Substitutions in a minibinder against a HicB-like antitoxin

The target is a protein from Chloroflexota that contains a HicB-like antitoxin domain. The site spans the strand from D25 to G30, the helix from E35 to L46, and nearby strand and loop residues. The binder is an 88-residue minibinder.

Target sequence: MNMFTFTGILIREDQGYSSLCPELDIASVGKTPQEAKAMLLEAAALHLEGAIEDGLPYLRPVPVEADPRITEPDKVTEVFRFKVDVAVHAYA

Starting binder sequence: SYGRIFIFKNGNIRIIVEVESKELIPEIIKFLMKLRYFPPDIEKIKKKLKEEIKKILKKHGGEKYEVEFKVEKKGDITFLYVKIRKKQ

Modelled complex:
């Protein structure tokens, strides 16, 4: 089992929130901050599990021109850290 | 150009939307927030997703985009992949 730590960015939208993990270029949505964060965690876990299972790179950092912390700072309501626990079965 | 991959779930269905165009992102977010409340029926979700993407693309010069859909099952989870790419 491997623990991964990533950045989460919570973004205010017209009717709720979006969330982005800039290290993975993975995003999700929710009506509440808590929902958007929970969905981001699940999205990151699904991405990591799939990429690792397929032997593909999982890091895909967003460029500065696509980073809401730079392009839309007024819409960013929170920057947080989160951990993802991924079961890895390697060998043959 | 760089897009975002949106992953969310509806029951036992996981929906992954990759958007390679920044101009579409606000419309996609708005639509995905509505889709979360649909019944967890893969055929109904897929139909609604196709309809709404078509509407969004029509507003943004639909001929500039390619859309790919793929359904994949892993155990009890159904994955619905949507990739929206800007033509070169």
């Amino acid at each position: 089992m491997n623990m991964f730590t990533f950045t989460g960015i919570l973004i205010r939208e017209d009717q709720g929130y979006s969330s982005l993990c800039p290290e993975l270029d993975i995003a999700s949505v929710g009506k509440t901050p808590q929902e958007a964060k929970a969905m981001l965690l699940e999205a990151a876990a699904l991405h990591l599990e799939g990429a690792i299972e397929d032997g593909l790179p999982y890091l895909r950092p967003v460029p500065v021109e696509a980073d809401p912390r730079i392009t839309e700072p007024d819409k960013v309501t929170e920057v947080f850290r989160f951990k993802v626990d991924v079961a890895v079965h390697a060998y043959a | 150009s760089y897009g975002r991959i949106f992953i969310f779930k509806n029951g036992n269905i996981r929906i992954i939307v990759e958007v390679e165009s920044k101009e579409l992102i606000p419309e996609i977010i708005k639509f995905l927030m509505k889709l979360r409340y649909f019944p967890p029926d893969i055929e109904k979700i897929k139909k609604k997703l196709k309809e709404e993407i078509k509407k969004i693309l029509k507003k943004h010069g639909g001929e500039k985009y390619e859309v790919e859909f793929k359904v994949e099952k892993k155990g009890d989870i159904t994955f619905l992949y949507v990739k929206i790419r800007k033509k070169q």

Every structure and binding outcome here came from computation, with no experiment behind it. Each variant was made from the best design so far and compared with it. Substitutions always refer to the binder, and target residues are marked as such.

The first variant combined Y2L, F6L and R14L. Y2 lay against target P63 and F6 against target A27, while R14 formed a salt bridge with target E42 and touched L46. Predicted binding went down. No reliable complex emerged, so the loss could not be traced to any one substitution.

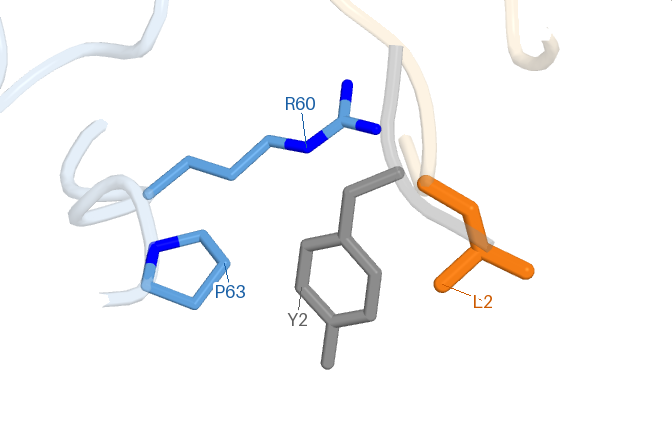
Y2L near target R60 and P63, overlaid on the earlier pose, with the old side chain gray, the new one orange and target residues blue. Only one of the repeated predictions is pictured each time, with dashes for its possible hydrogen bonds; only those that persist from model to model count as bonds in the text.

Next came M33L and R36I, in the binder's first helix. M33 touched target G16 and V29, and R36 formed a salt bridge with target E35. The computed result was a large gain in affinity, and both were carried forward. L33 added target E13, G30 and a backbone hydrogen bond to K31, while I36 settled against target V29, G30 and K31. Branched hydrophobic side chains probably suited this stretch, where glycine leaves room for close approach.

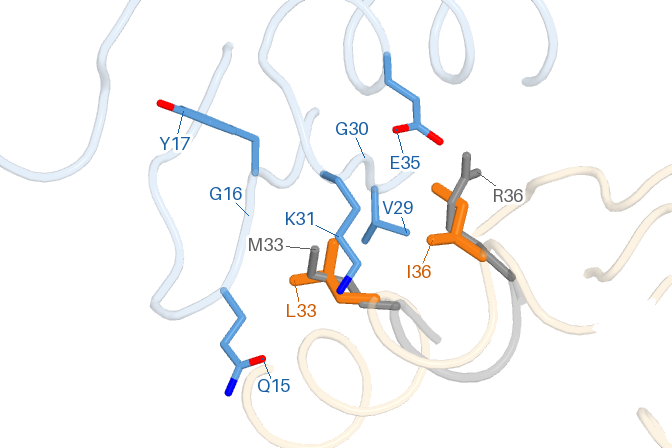
M33L and R36I beside target G16, V29, G30, K31 and E35.

In the same helix, I29L and K30G replaced an isoleucine touching target E13 and S18 and a lysine grazing target D14. On this prediction, binding would be no different. L29 kept only target S18, G30 had no lasting contact, and Y37 gained a hydrogen bond to target Q15 as L33 lost its own to K31. Gains and losses may have cancelled.

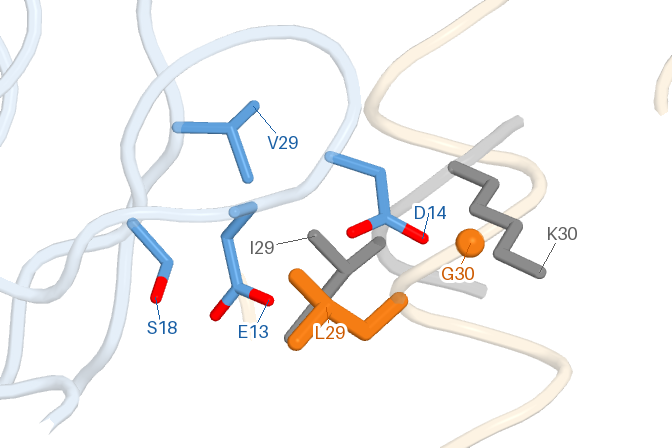
I29L and K30G with target E13, D14, S18 and V29.

L32F changed a residue resting on target V29, and K74D one away from the interface. Modelled binding resembled that of the best design so far. F32 still touched target V29, so the larger ring apparently had nothing extra to reach.

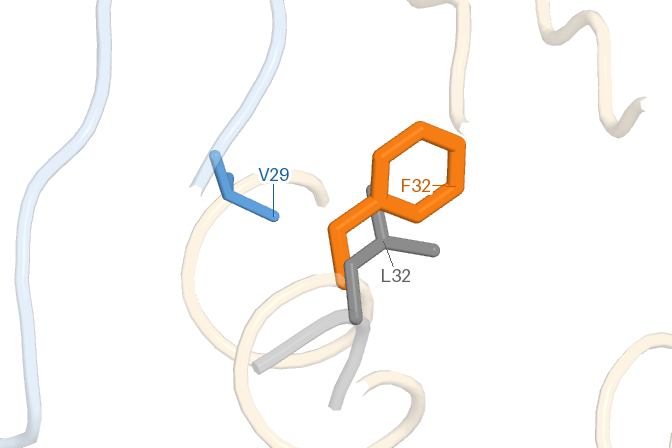
L32F beside target V29.

Y2V and L32I altered a light contact with target A66 and, again, the contact with target V29. Predicted binding deteriorated. V2 only brushed target R60, while I32 stayed on target V29. L33 lost its hydrogen bond to target K31, but that had also happened in neutral variants, leaving the decline unexplained.

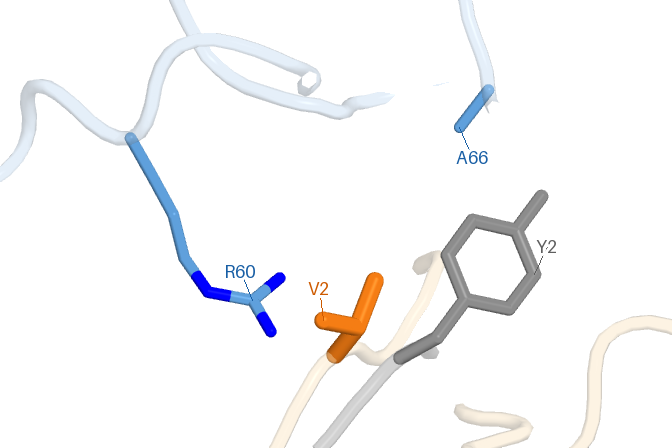
Y2V near target R60 and A66.

R4F and I5F fell in the binder's first strand. R4 lay across target L20 and A27, formed a salt bridge with D25 and hydrogen-bonded to the backbone of A66. I5 touched target I26 and paired its backbone with A27. Predicted binding dropped sharply. F4 kept only target A27, F5 met target A43 and L46, and both positions 5 and 7 lost their backbone pairing with target A27. The rings probably disturbed the joining of the two strands, and phenylalanine could not supply arginine's polar bonds.

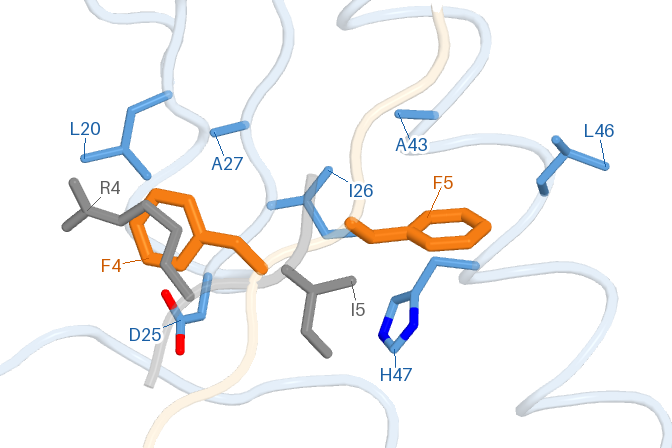
R4F and I5F among target L20, D25, I26, A27, A43 and L46.

I5Y revisited that strand, together with Y37R, which replaced a helix tyrosine touching target K31 and hydrogen-bonding to E35. The calculation showed no real change in affinity. Y5 preserved the backbone pairing and reached target R60, while R37 kept only target K31. A ring at position 5 therefore seemed compatible with the pairing.

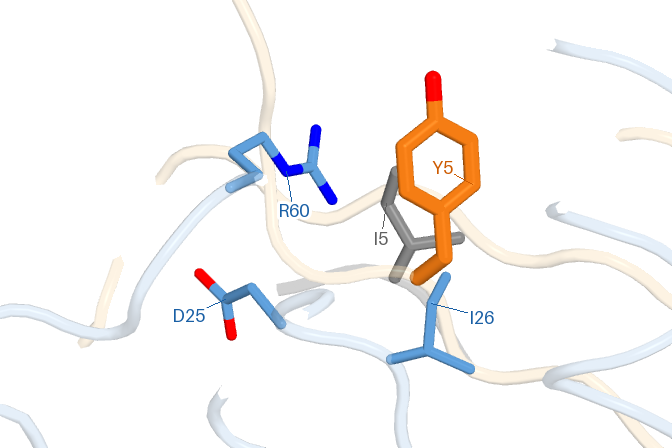
I5Y with target D25, I26 and R60.

I5W and Y37I changed the same two residues, one on target I26 and A27, the other on target K31 and E35. Binding was again expected to be no different. W5 paired with the backbone of target D25 and A27, while I37 made no persistent contact. The tyrosine's contacts may have been dispensable, or offset by the extra pairing.

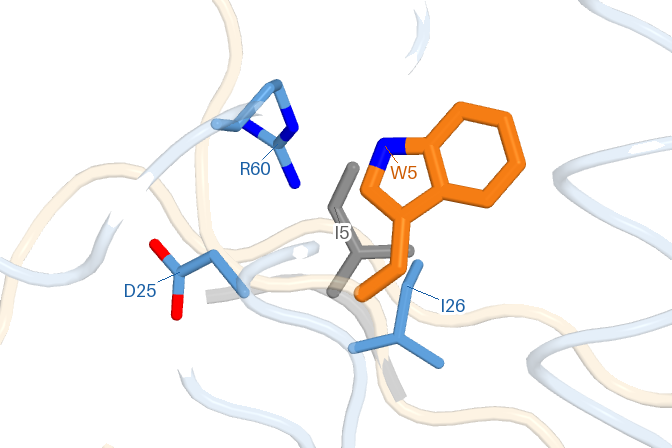
I5W with target D25, I26 and R60.

R4K shortened the arginine linking target D25 and A66, and L33K replaced the leucine nestled by target G16, V29 and G30. Modelled binding trailed far behind the best design so far, and no dependable pose was found. Lysine keeps arginine's charge without its broad hydrogen-bonding group, and at position 33 it may have buried a charge. Either could have been responsible.

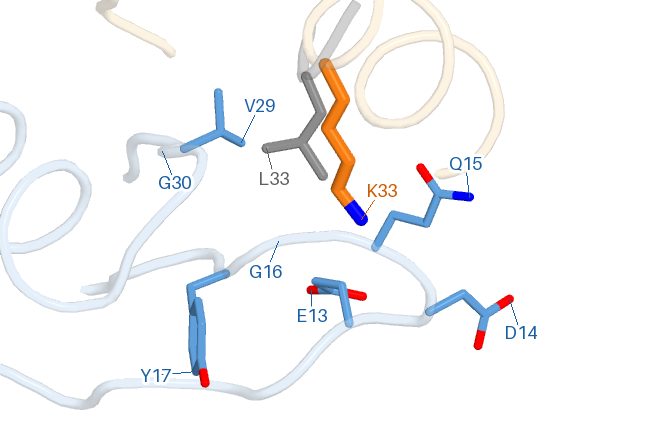
L33K among target E13, G16, V29 and G30.

F6M and I36E changed residues resting on target A27 and on target V29 to K31, respectively. Predicted binding deteriorated. M6 only skimmed target A27, and E36 kept just target K31 while sitting near E35. Lost hydrophobic contact and repulsion between the glutamates were plausible causes.

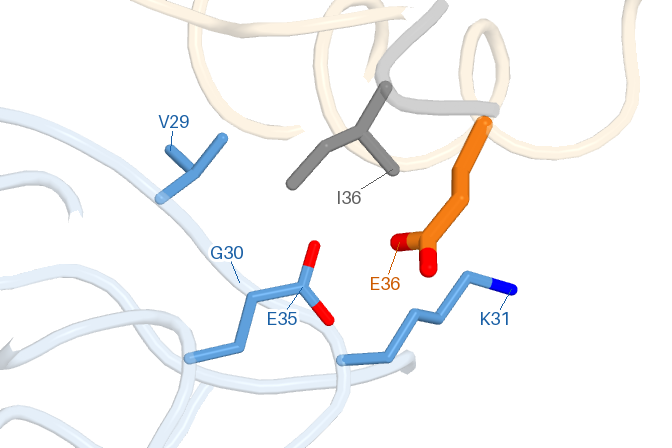
I36E beside target V29, G30, K31 and E35.

R4E reversed the charge paired with target D25, and K74A changed a residue outside the interface. Predicted binding fell steeply, and the binder could not be placed reliably. Since position 74 had already tolerated aspartate, an acid facing target D25 was the likelier cause.

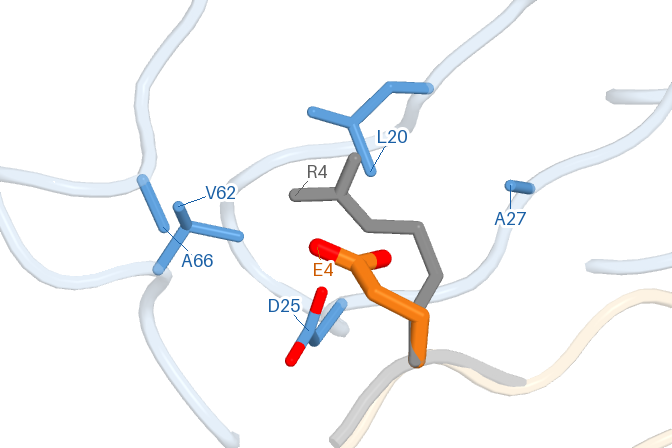
R4E near target L20, D25, A27 and A66, overlaid on the earlier pose.

G3R replaced a loop glycine whose backbone hydrogen-bonded to target R60, and F8L a strand residue grazing target S28 and M39. The computed result was a large gain in affinity, and both were kept. R3 took over the salt bridge to target D25 from R4 and lay against target R60 despite their like charges. L8 reached target V29, and F6 gained target S28 and V29. The smaller leucine may have let the strand sit closer, though neither substitution was tested alone.

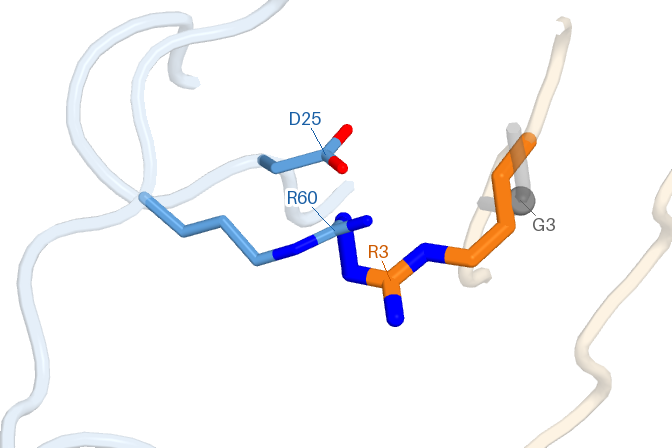
G3R with target D25 and R60.

K9A removed the lysine paired with target E42, while L33K replaced the leucine now touching target Q15 and V29 to K31. On this prediction, binding would be much weaker. A9 hardly reached target M39 and E42. K33 hydrogen-bonded to the backbone of target Q15 but lost G30 and K31. The new bond apparently could not repay the lost salt bridge and hydrophobic fit.

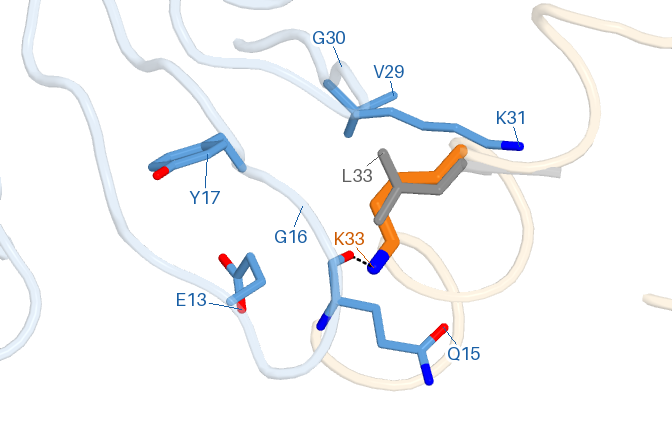
L33K among target Q15, V29, G30 and K31.

I5T changed a residue paired with the backbone of target A27, and L33A trimmed that same leucine. Modelled binding trailed that of the best design so far. T5 kept the pairing, but A33 made only faint contact with target V29 to K31, suggesting that alanine was too small to fill the space.

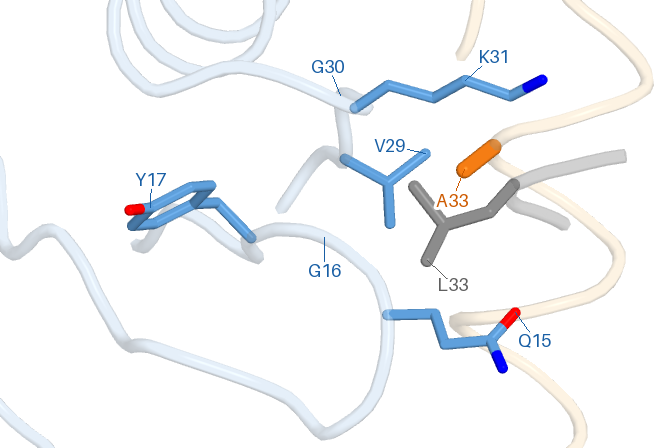
L33A with target Q15, V29, G30 and K31.

R4F and K9E replaced the arginine on target L20, A27 and A66 and the lysine paired with target E42. Predicted binding deteriorated greatly, with no trustworthy complex. Position 4 could no longer donate side-chain hydrogen bonds, and E9 would presumably have repelled target E42.

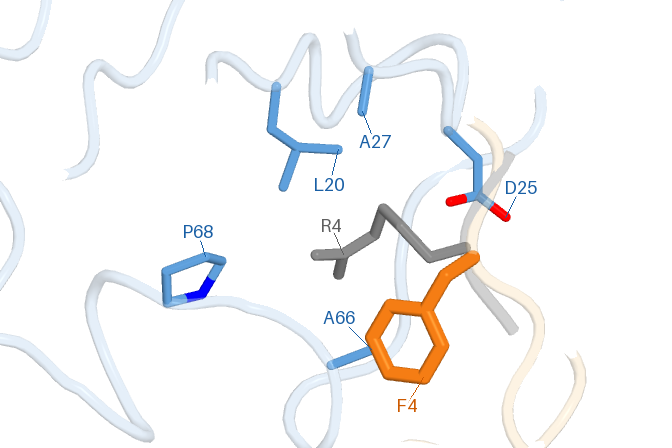
R4F near target L20, D25, A27 and A66, overlaid on the earlier pose.

L33M restored the original methionine beside target V29 to K31, and Y37M replaced the tyrosine on target K31 and E35. Predicted binding went down. M33 kept target V29 but leaned toward E13, G16 and Y17, and M37 scarcely met target K31. Because position 37 had tolerated other changes, the loss of leucine seemed the likelier cause.

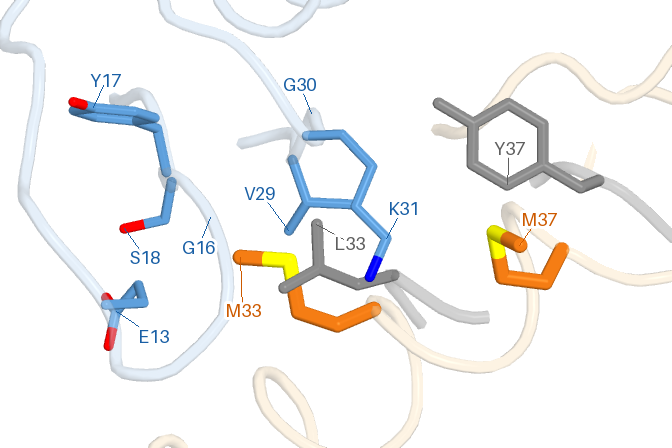
L33M and Y37M with target E13, G16, Y17, V29 and K31.

Y2F, K22L and Y37D came together. Y2 touched target A66, helix residue K22 grazed target E65 and T71, and Y37 lay on target K31 and E35. The computed result was a gain in affinity, and all three were carried forward. F2 and L22 both rested on target A66, D37 formed a salt bridge with target K31, and R4 reclaimed target D25 from R3. Hydrophobic cover for the alanine and the new charge pair could each have helped.

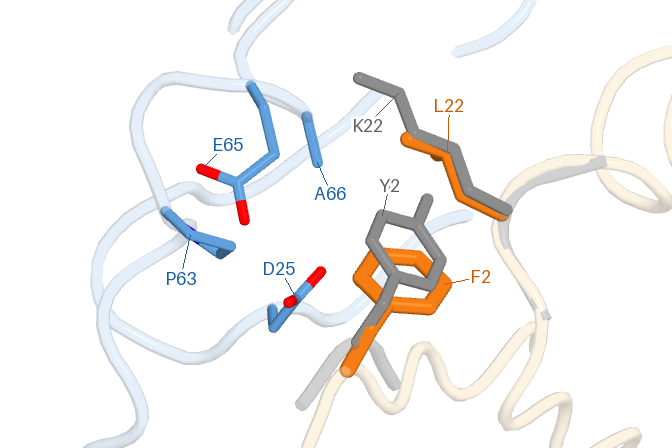
Y2F and K22L near target P63, E65 and A66, with the old binder overlaid on the new pose.

N10I and E72K changed two strand residues with no lasting hold on the target. Binding was expected to be no different. Neither new side chain engaged the target, and small contact shifts elsewhere apparently balanced out.

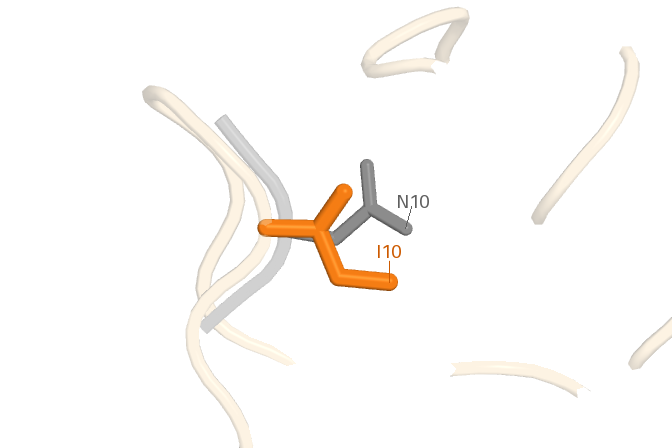
N10I, with no target residue close enough to be drawn.

The best design overall carried Y2F, G3R, F8L, K22L, M33L, R36I and Y37D. It was predicted to bind far better than the starting binder, with a confidently modelled interface.

Final binder sequence: SFRRIFILKNGNIRIIVEVESLELIPEIIKFLLKLIDFPPDIEKIKKKLKEEIKKILKKHGGEKYEVEFKVEKKGDITFLYVKIRKKQ

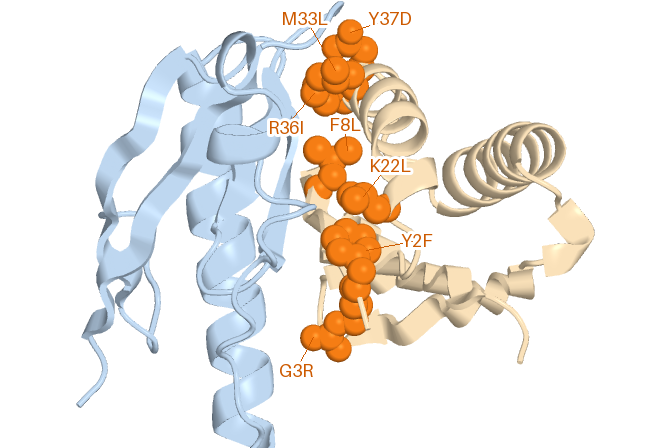
The final complex, with the target pale blue, the binder pale orange and side chains that differ from the start as orange spheres.

The predictions favor a binder strand that pairs with the backbone of target D25 and A27 through positions 5 and 7, with some freedom of side chain at 5. They favor arginine at 4, reaching target D25 and A66, and lysine at 9, facing target E42. Every variant that replaced either fared far worse, although each carried a second substitution. Phenylalanine at 6 covered target A27, and both variants lacking it also fell behind.

On the helix, the predictions favor leucine at 33 and isoleucine at 36 against target V29 to K31. Arginine at 3 with leucine at 8 was favored as a pair, and hydrophobic residues at 2 and 22 with aspartate at 37 as a group. The predictions argue against acids facing target D25, E35 or E42, and against lysine, alanine or methionine at 33.